# Side-chain replacements in a nanobody designed against a RelE/ParE family toxin

The target was a type II toxin-antitoxin system RelE/ParE family toxin from the PVC group.

Target sequence: MKRKITFYETAEGASPVEKFLRKQTVQVRKAVAAGFMHIQNDTNPEHLFRKMTATDGLWEIRIKQGGNIFRLLCFFHGSELIVVASGFQKKTQKTPRQEIKTAEARKKDYFRRQAQ

Starting nanobody, numbered sequentially: QVQLVESGGGLVQPGGSLRLSCAASGFTFSNYGMGWFRQDPGKEREFVAALNWRGGSTAYADSVKGRFTISRDNAKNTLYLQMNNPKPEDTAVYYCARGIGYQVFPDQYFYDYWGQGTQVTVSS

Backbone model:
């Protein structure tokens, strides 16, 4: 059984996750792509893809590269589509709570626009 | 099994036009984002254009915006690149690529299958 990964887009068509990934090194982008392929094939290690407790249905993709941890917050649309809502680096000064709020707001926006 | 076959390359004069095609087989074409990349010898592949699974969202490299148009025909399992007003710096081997999901990705590491490439040469 395959799952597919896509990125949340604003109403204007911008993709915050794509912009985040463009700022990263080639090695980070390679690691993220490999992690995505594992998740889509359901062959990922447990720590790579975890459901987050105390959130509105968010999941986390964790990518370790060069001593840094990169996190991508995502949610399911049905059983087979994973929508990546945001990305950030663990070593940033932003709090995880702000990143969760951003991803939850994007999830709500996503489903509101799917219903239209 | 998965196959991507580019065609339509060749010699074109500056200011002319050329249309590349990519015939896809061995997978459900309409479930994937697709992209065009190009490569000079000895360099990494350069992003040119991509579109999502429905064709409703696109991305272009800054160097080709306003001149190239990516499109798809899901009934014919075919991806296109319309190259208008090509310039000598557009000379390259052009590759069709299948994304790992539905989405537009302007980064080669998010594409899992690639065609053999078709040469485009823009005369100086």
């Amino acid at each position: 059984m395959k799952r597919k990964i896509t990125f949340y887009e604003t109403a204007e068509g911008a993709s915050p996750v794509e912009k985040f990934l463009r700022k990263q090194t080639v090695q980070v982008r390679k690691a993220v792509a490999a992690g995505f392929m594992h998740i889509q094939n359901d062959t990922n290690p447990e720590h790579l893809f975890r459901k987050m407790t105390a959130t509105d249905g968010l999941w986390e993709i964790r990518i370790k590269q060069g001593g840094n941890i990169f996190r991508l917050l995502c949610f399911f649309h049905g059983s087979e589509l994973i929508v990546v809502a945001s990305g950030f680096q663990k070593k940033t000064q932003k709090t995880p709570r702000q990143e969760i709020k951003t991803a939850e707001a994007r999830k709500k926006d996503y489903f509101r626009r799917q219903a239209q | 099994q998965v196959q991507l076959v580019e065609s339509g390359g060749g010699l074109v004069q500056p200011g002319g036009s050329l249309r590349l095609s990519c015939a896809a087989s061995g997978f459900t074409f309409s479930n994937y984002g697709m992209g065009w990349f190009r490569q000079d010898p000895g360099k990494e592949r350069e992003f040119v254009a991509a579109l999502n699974w429905r064709g409703g969202s696109t991305a272009y490299a800054d160097s080709v915006k306003g001149r190239f148009t990516i499109s798809r025909d899901n009934a014919k399992n075919t991806l296109y690149l319309q190259m208008n007003n090509p310039k000598p710096e557009d000379t390259a081997v052009y590759y069709c690529a299948r994304g790992i999901g539905y989405q537009v990705f302007p980064d080669q590491y998010f594409y899992d299958y690639w065609g053999q490439g078709t040469q485009v040469t823009v005369s100086s």

All structures and effects were computed, not measured, with each outcome drawn from a comparison of predicted interfaces.

## Trial 1. Q103W and F110K

In the binder's CDR3, Q103 hydrogen-bonded to target T6 and E9 and touched F7, while F110 lay against target V32, A33 and F36. Were Q103W and F110K adopted, the target would be held far more weakly, the prediction indicated. No reliable pose emerged. Losing glutamine's hydrogen bonds or placing a charge on a nonpolar patch could each have been responsible.

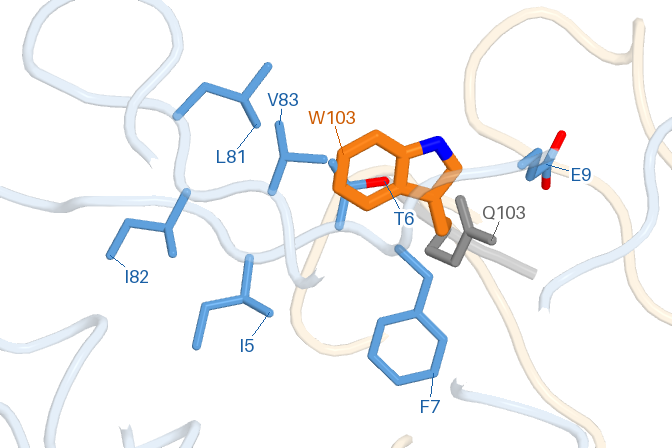
Q103W, overlaid on the earlier pose near target T6, F7 and E9, with the old side chain gray, the new one orange and target residues blue. Dashes in these pictures mark polar contacts in a single prediction; the text follows the consensus of the predictions, so the two can differ.

## Trial 2. Y109Q and F110I

Binder Y109, in CDR3, rested on target V26 and K30, and F110 on V32, A33 and F36. For Y109Q with F110I, predicted binding stayed put, and the starting design remained the running best. The pose shifted, leaving Q109 against target K30 and I110 against K30 and A33. Binder N31 and W53 gained contacts around target K4, perhaps offsetting losses at binder Y32, Q103 and F105.

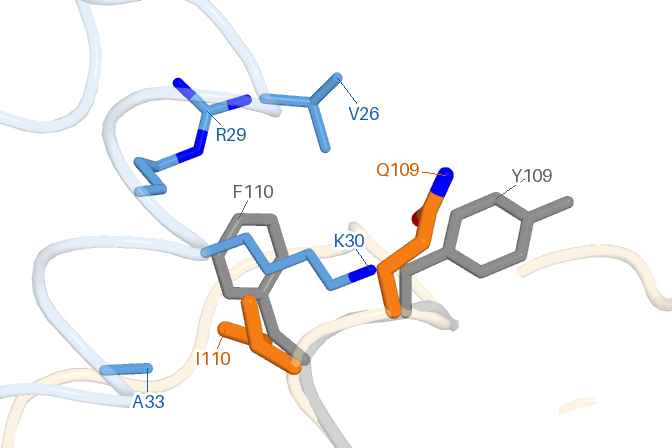
F110I and Y109Q near target V26, K30 and A33, with the old binder overlaid on the new pose.

## Trial 3. Y32D, Y102F and D107N

Binder Y32, in CDR1, hydrogen-bonded to target K4. In CDR3, Y102 touched target K4, T6 and L81, and D107 formed a salt bridge with R29. With Y32D, Y102F and D107N applied, predicted binding was greatly reduced. The binder could not be placed with confidence. Neutral asparagine could not have kept the salt bridge, one possible cause among the three changes.

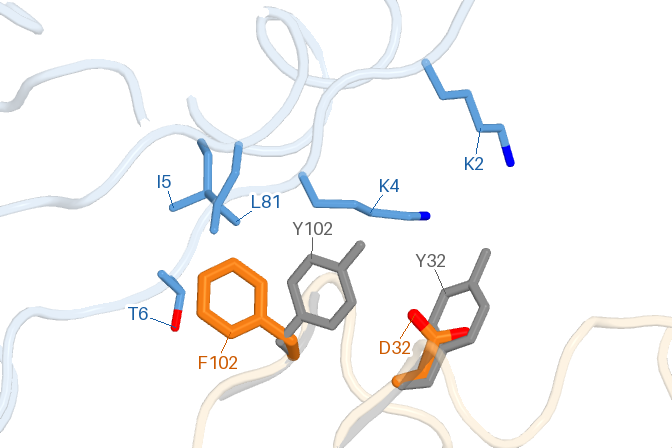
Y102F and Y32D, overlaid on the earlier pose near target K4, T6 and L81.

## Trial 4. Y32F

The ring of binder Y32 leaned on target K4, to which the residue also hydrogen-bonded. Given Y32F, the binder was expected to bind about as well, so the running best stood. F32 touched target M1 instead, suggesting that the hydrogen bond was dispensable or that the new nonpolar contact made up for it.

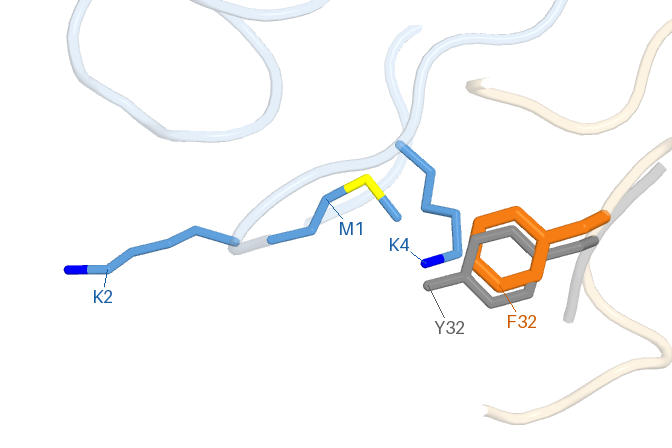
Y32F beside target M1, K2 and K4.

## Trial 5. S57R, F105K and P106M

Binder S57, in CDR2, had no steady contact, whereas in CDR3, F105 met target F7 and P106 met R22. Were S57R, F105K and P106M adopted, the modelled hold on the target would be weaker. The pose was uncertain. Trading an aromatic contact for a charge may have hurt, as may adding positive residues near a target rich in lysine and arginine.

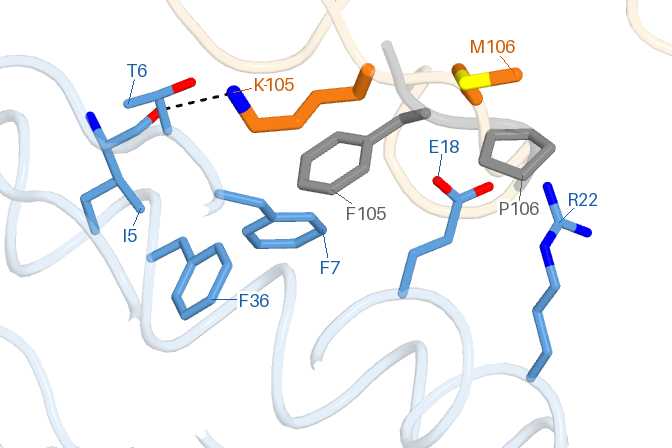
P106M and F105K near target F7, E18 and R22.

## Trial 6. F105Y and F110V

Binder F105 touched target F7, and F110 covered V32, A33 and F36. For F105Y with F110V, computed binding went sharply down. No dependable pose was found. The added hydroxyl may have been poorly accommodated, or valine too short to fill the nonpolar patch.

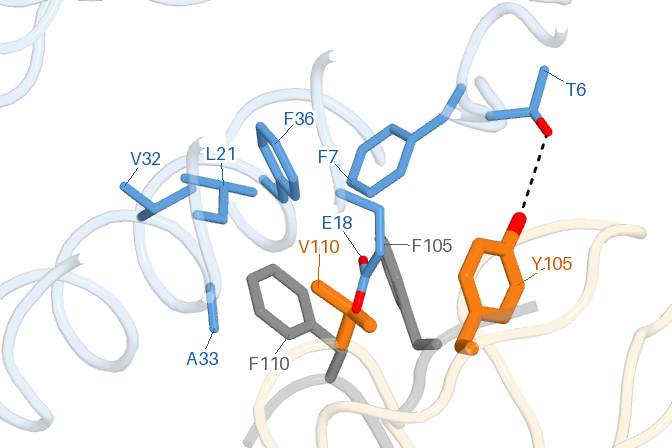
F110V and F105Y near target F7, V32, A33 and F36.

## Trial 7. G101A and F110L

Binder G101, in CDR3, only grazed target K4 and I5, while F110 sat against V32, A33 and F36. With G101A and F110L applied, predicted binding was reduced. The complex was too uncertain to show contacts, leaving the cause unexplained.

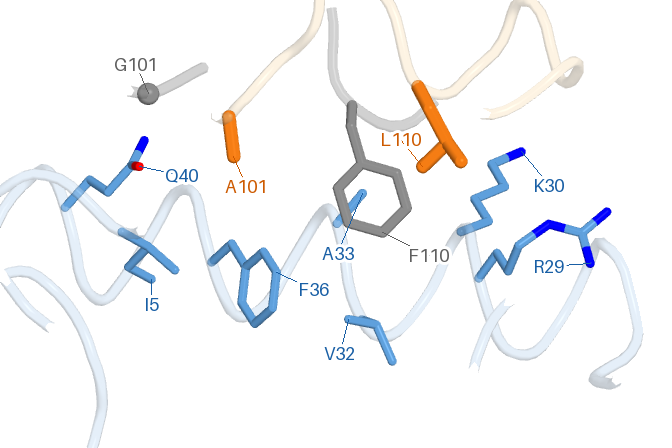
F110L and G101A near target I5, A33, F36 and Q40.

## Trial 8. Y32D, G101S and Q103E

Binder Y32 hydrogen-bonded to target K4, G101 skimmed K4 and I5, and Q103 hydrogen-bonded to T6 and E9. Given Y32D, G101S and Q103E, the binder was expected to bind much as before, and none was kept. D32 formed a salt bridge with target K4, and S101 made only faint contact. E103 retained the bond to target T6 but brought a negative charge close to E9, so attraction and repulsion may have cancelled.

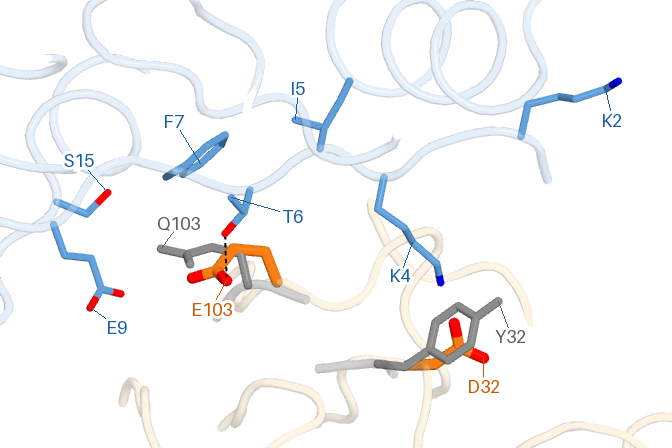
Q103E and Y32D near target K4, T6 and E9.

## Trial 9. G101S

Binder G101 made only marginal contact with target K4 and I5. Were G101S adopted alone, the target would be held more tightly, according to the prediction, and this variant became the running best. S101 hydrogen-bonded to the backbone of target I5, although binder Y32 lost its bond to K4. A small polar side chain apparently suited the edge of this target strand.

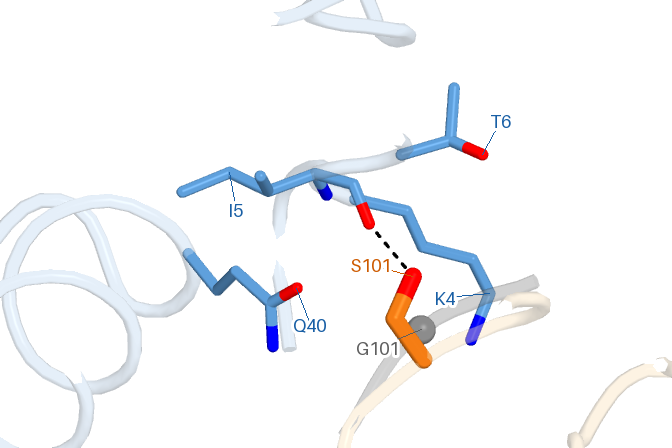
G101S beside target K4, I5, T6 and Q40.

## Trial 10. I100V, D107Q and Y109W

In CDR3, binder I100 lay against target F36 and M37, with a backbone hydrogen bond to Q40. D107 paired with target R29, and Y109 touched V26 and K30. For I100V, D107Q and Y109W together, predicted binding fell steeply. No trustworthy pose resulted. Reduced nonpolar contact, a lost salt bridge or a bulkier ring could each have contributed.

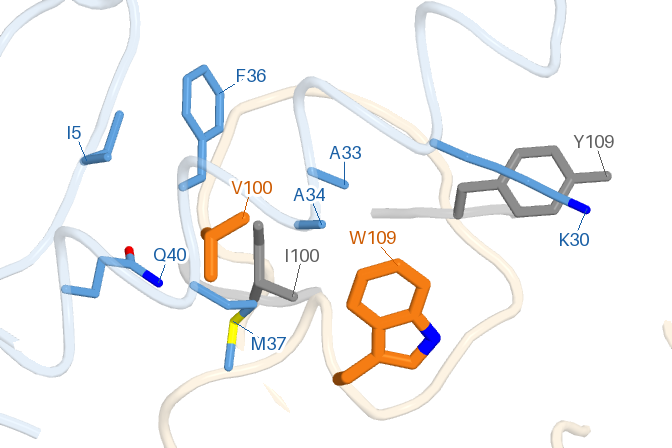
I100V and Y109W near target K30, A33, F36 and M37.

## Trial 11. Y32W, P106Y and F110L

Binder Y32 now only brushed target K4, P106 touched E18 and R22, and F110 met V32, A33 and F36. With Y32W, P106Y and F110L applied, predicted binding was greatly enhanced, and all three entered the running best.

W32 spread across target M1 and K4, Y106 lay against E18 with a backbone hydrogen bond to it, and L110 nestled against F7 and F36. Binder Q103 and Y109 gained contact with target T6 and R29, respectively, while Y102 lost K4. Larger rings and a more flexible nonpolar side chain may have improved the fit, but none could be credited alone. F110L had also been part of trial 7, so its value possibly depended on its companions.

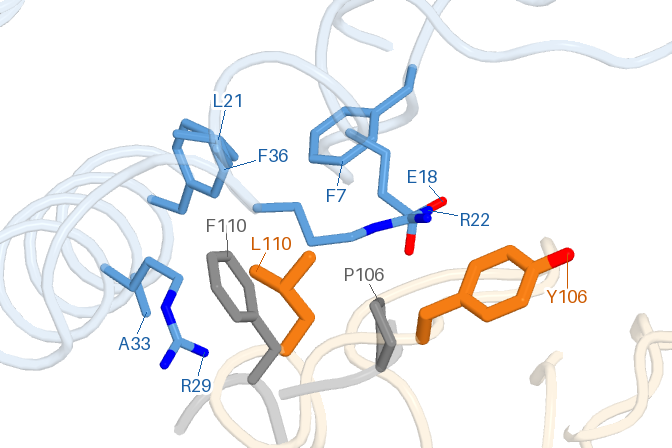
F110L and P106Y near target F7, E18, R22 and F36.

## Trial 12. Y109Q

Binder Y109 now spanned V26, R29 and K30 on a target helix. Given Y109Q, the binder was expected to bind far worse. Q109 still reached target R29 and K30 but not V26, suggesting that the broad ring covered this surface better. The same replacement had been tolerated in trial 2, but alongside F110I and in a shifted pose.

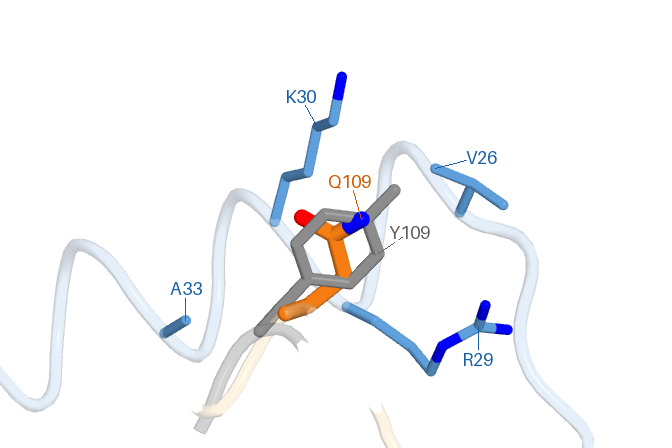
Y109Q beside target V26, R29, K30 and A33.

## Trial 13. Q103M, F105N and Y109Q

Binder Q103 touched target T6 and F7 and hydrogen-bonded to the F7 backbone. F105 also met target F7, and Y109 covered V26, R29 and K30. Were Q103M, F105N and Y109Q adopted, the modelled hold would be far weaker. The binder's placement was unresolved. Y109Q had been costly alone, so the effects of the other two remained unknown.

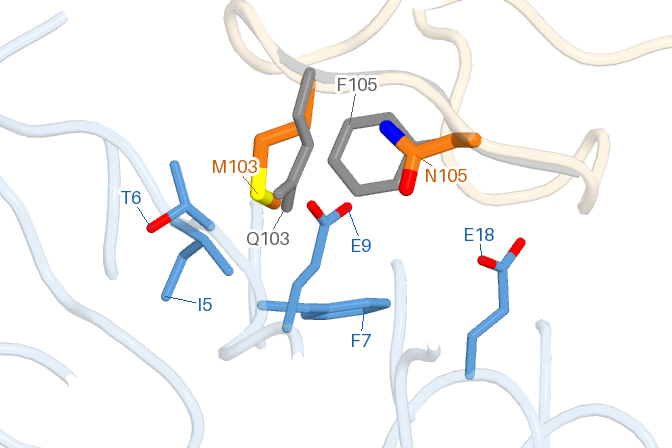
Q103M and F105N, overlaid on the earlier pose near target T6, F7 and E9.

## Trial 14. Y102N, V104Q and Y109M

In CDR3, binder Y102 rested on target T6 and L81, V104 grazed E18, and Y109 spanned V26, R29 and K30. For Y102N, V104Q and Y109M together, computed binding went far down. In a shifted pose, N102 hydrogen-bonded to target T6 and the F7 backbone, and binder W53 to E9. Q104 and M109 made little contact, and binder S101 and Q103 lost their bonds to the target backbone. The new hydrogen bonds apparently could not make up for these and the two lost rings.

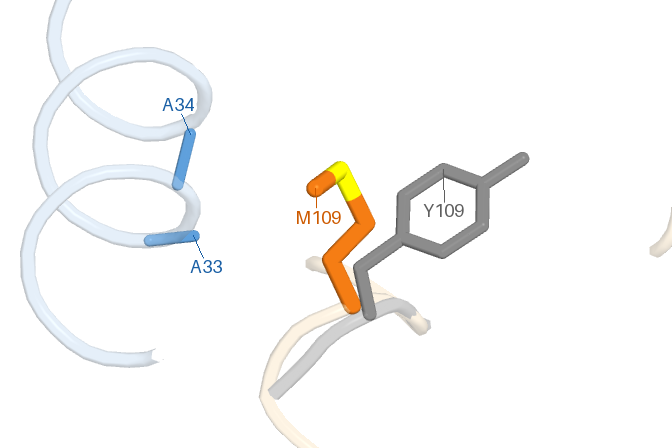
Y109M near target A33 and A34, with the old binder overlaid on the new pose.

## Trial 15. Y109H

Binder Y109 lay along target V26, R29 and K30. With Y109H applied, predicted binding was greatly reduced. No convincing pose was obtained. Histidine's smaller, more polar ring was probably a poor match for valine and the aliphatic stems of arginine and lysine.

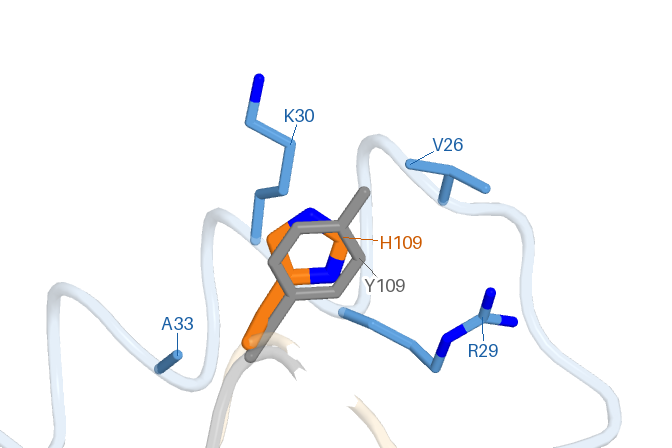
Y109H beside target V26, R29, K30 and A33.

## Trial 16. S101R and L110F

Binder S101 hydrogen-bonded to the backbone of target I5, and L110 touched F7 and F36. Given S101R and L110F, the binder was expected to bind far worse. The pose could not be established. Phenylalanine had been accommodated in earlier designs, so crowding by the long, charged arginine was a plausible, though unisolated, cause.

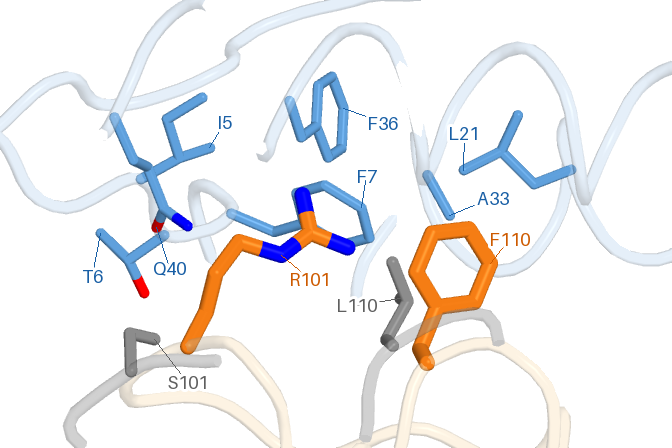
L110F and S101R near target I5, F7, F36 and Q40.

## Trial 17. W32Y, Y102R and Y106T

Binder W32 covered target M1 and K4, Y102 touched T6 and L81, and Y106 lay against E18. Were W32Y, Y102R and Y106T adopted, the predicted hold would be much weaker. Y32 scarcely reached target M1 and K4, and R102 had no steady partner. T106 kept the backbone hydrogen bond to target E18 and added another, which seemingly did not repay the lost ring contacts.

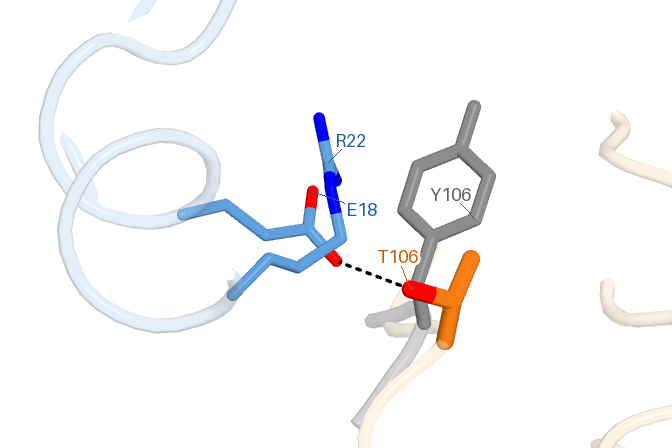
Y106T beside target E18 and R22.

## Trial 18. W53S and Y102F

Binder W53, in CDR2, had no steady contact, and Y102 rested on target T6 and L81. For W53S with Y102F, predicted binding went up, and both joined the running best. S53 likewise stayed clear of the target, and F102 kept the same partners. The tyrosine hydroxyl thus seemed unnecessary, but the contacts did not explain the gain.

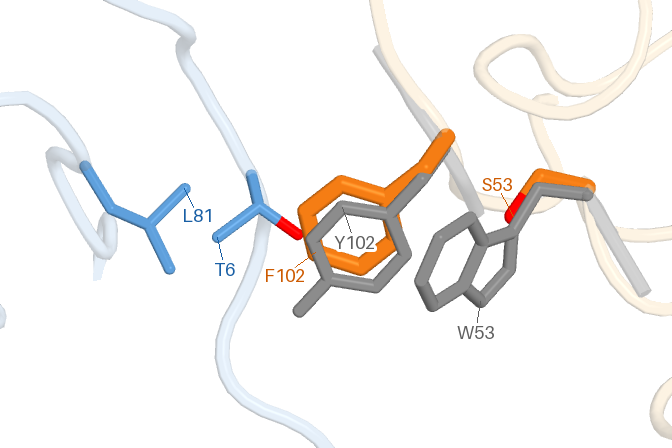
Y102F and W53S, with target T6 and L81.

## Trial 19. F105Y

Binder F105 sat against target F7. With F105Y applied, predicted binding was greatly reduced. Y105 still touched target F7, but binder S101 lost contact with K4, and Q103 lost its hydrogen bonds to T6 and E9. The extra hydroxyl probably disturbed the loop's seating on the strand, which would also fit trial 6.

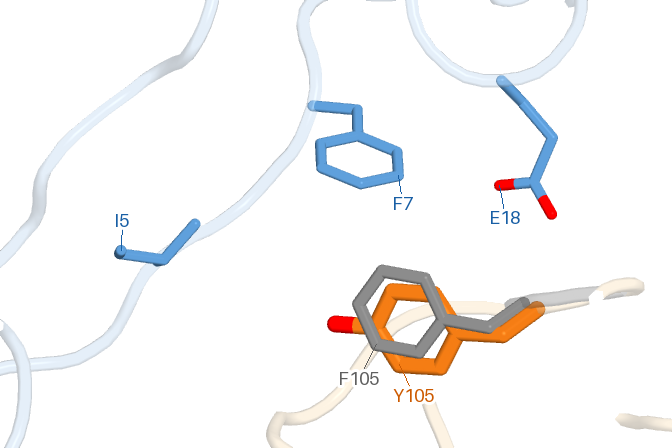
F105Y beside target I5, F7 and E18.

## The final design and the target's preferences

The best design overall came from trial 18 and carried Y32W, W53S, G101S, Y102F, P106Y and F110L. It was predicted to bind far better than the starting nanobody, with a confidently modelled interface.

Final sequence: QVQLVESGGGLVQPGGSLRLSCAASGFTFSNWGMGWFRQDPGKEREFVAALNSRGGSTAYADSVKGRFTISRDNAKNTLYLQMNNPKPEDTAVYYCARGISFQVFYDQYLYDYWGQGTQVTVSS

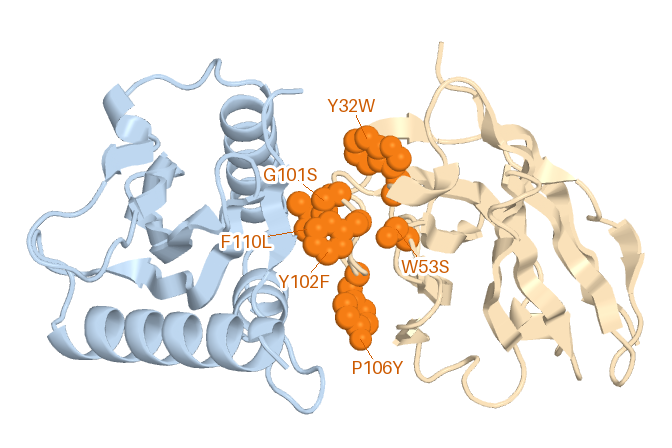
The whole final complex, with the target pale blue, the binder pale orange and side chains that differ from the start shown as orange spheres.

The predictions favored an interface carried mainly by CDR3. Along the target strand from K4 to F7, they favored a small hydrogen-bonding serine at binder position 101, an aromatic ring at 102 against target T6 and L81, glutamine at 103 bonding to T6, F7 and E9, and phenylalanine at 105 against F7. In CDR1, binder W32 covered target M1 and K4, and the N31 backbone bonded to K4.

On the target's helices, the favored arrangement placed binder I100 and L110 around nonpolar F36, Y106 against E18, an acidic D107 opposite R29, and Y109 across V26, R29 and K30. Single replacements gave the firmest support for binder S101, F105 and Y109, while the other preferences rested on contacts and combined changes.

The predictions argued most clearly against a hydroxyl on the ring at binder position 105 and, in this pose, glutamine or histidine at 109. Less directly, they disfavored positive charges at 101, 102, 105 and 110, removing the charge at 107, and trading broad ring contacts for extra hydrogen bonds.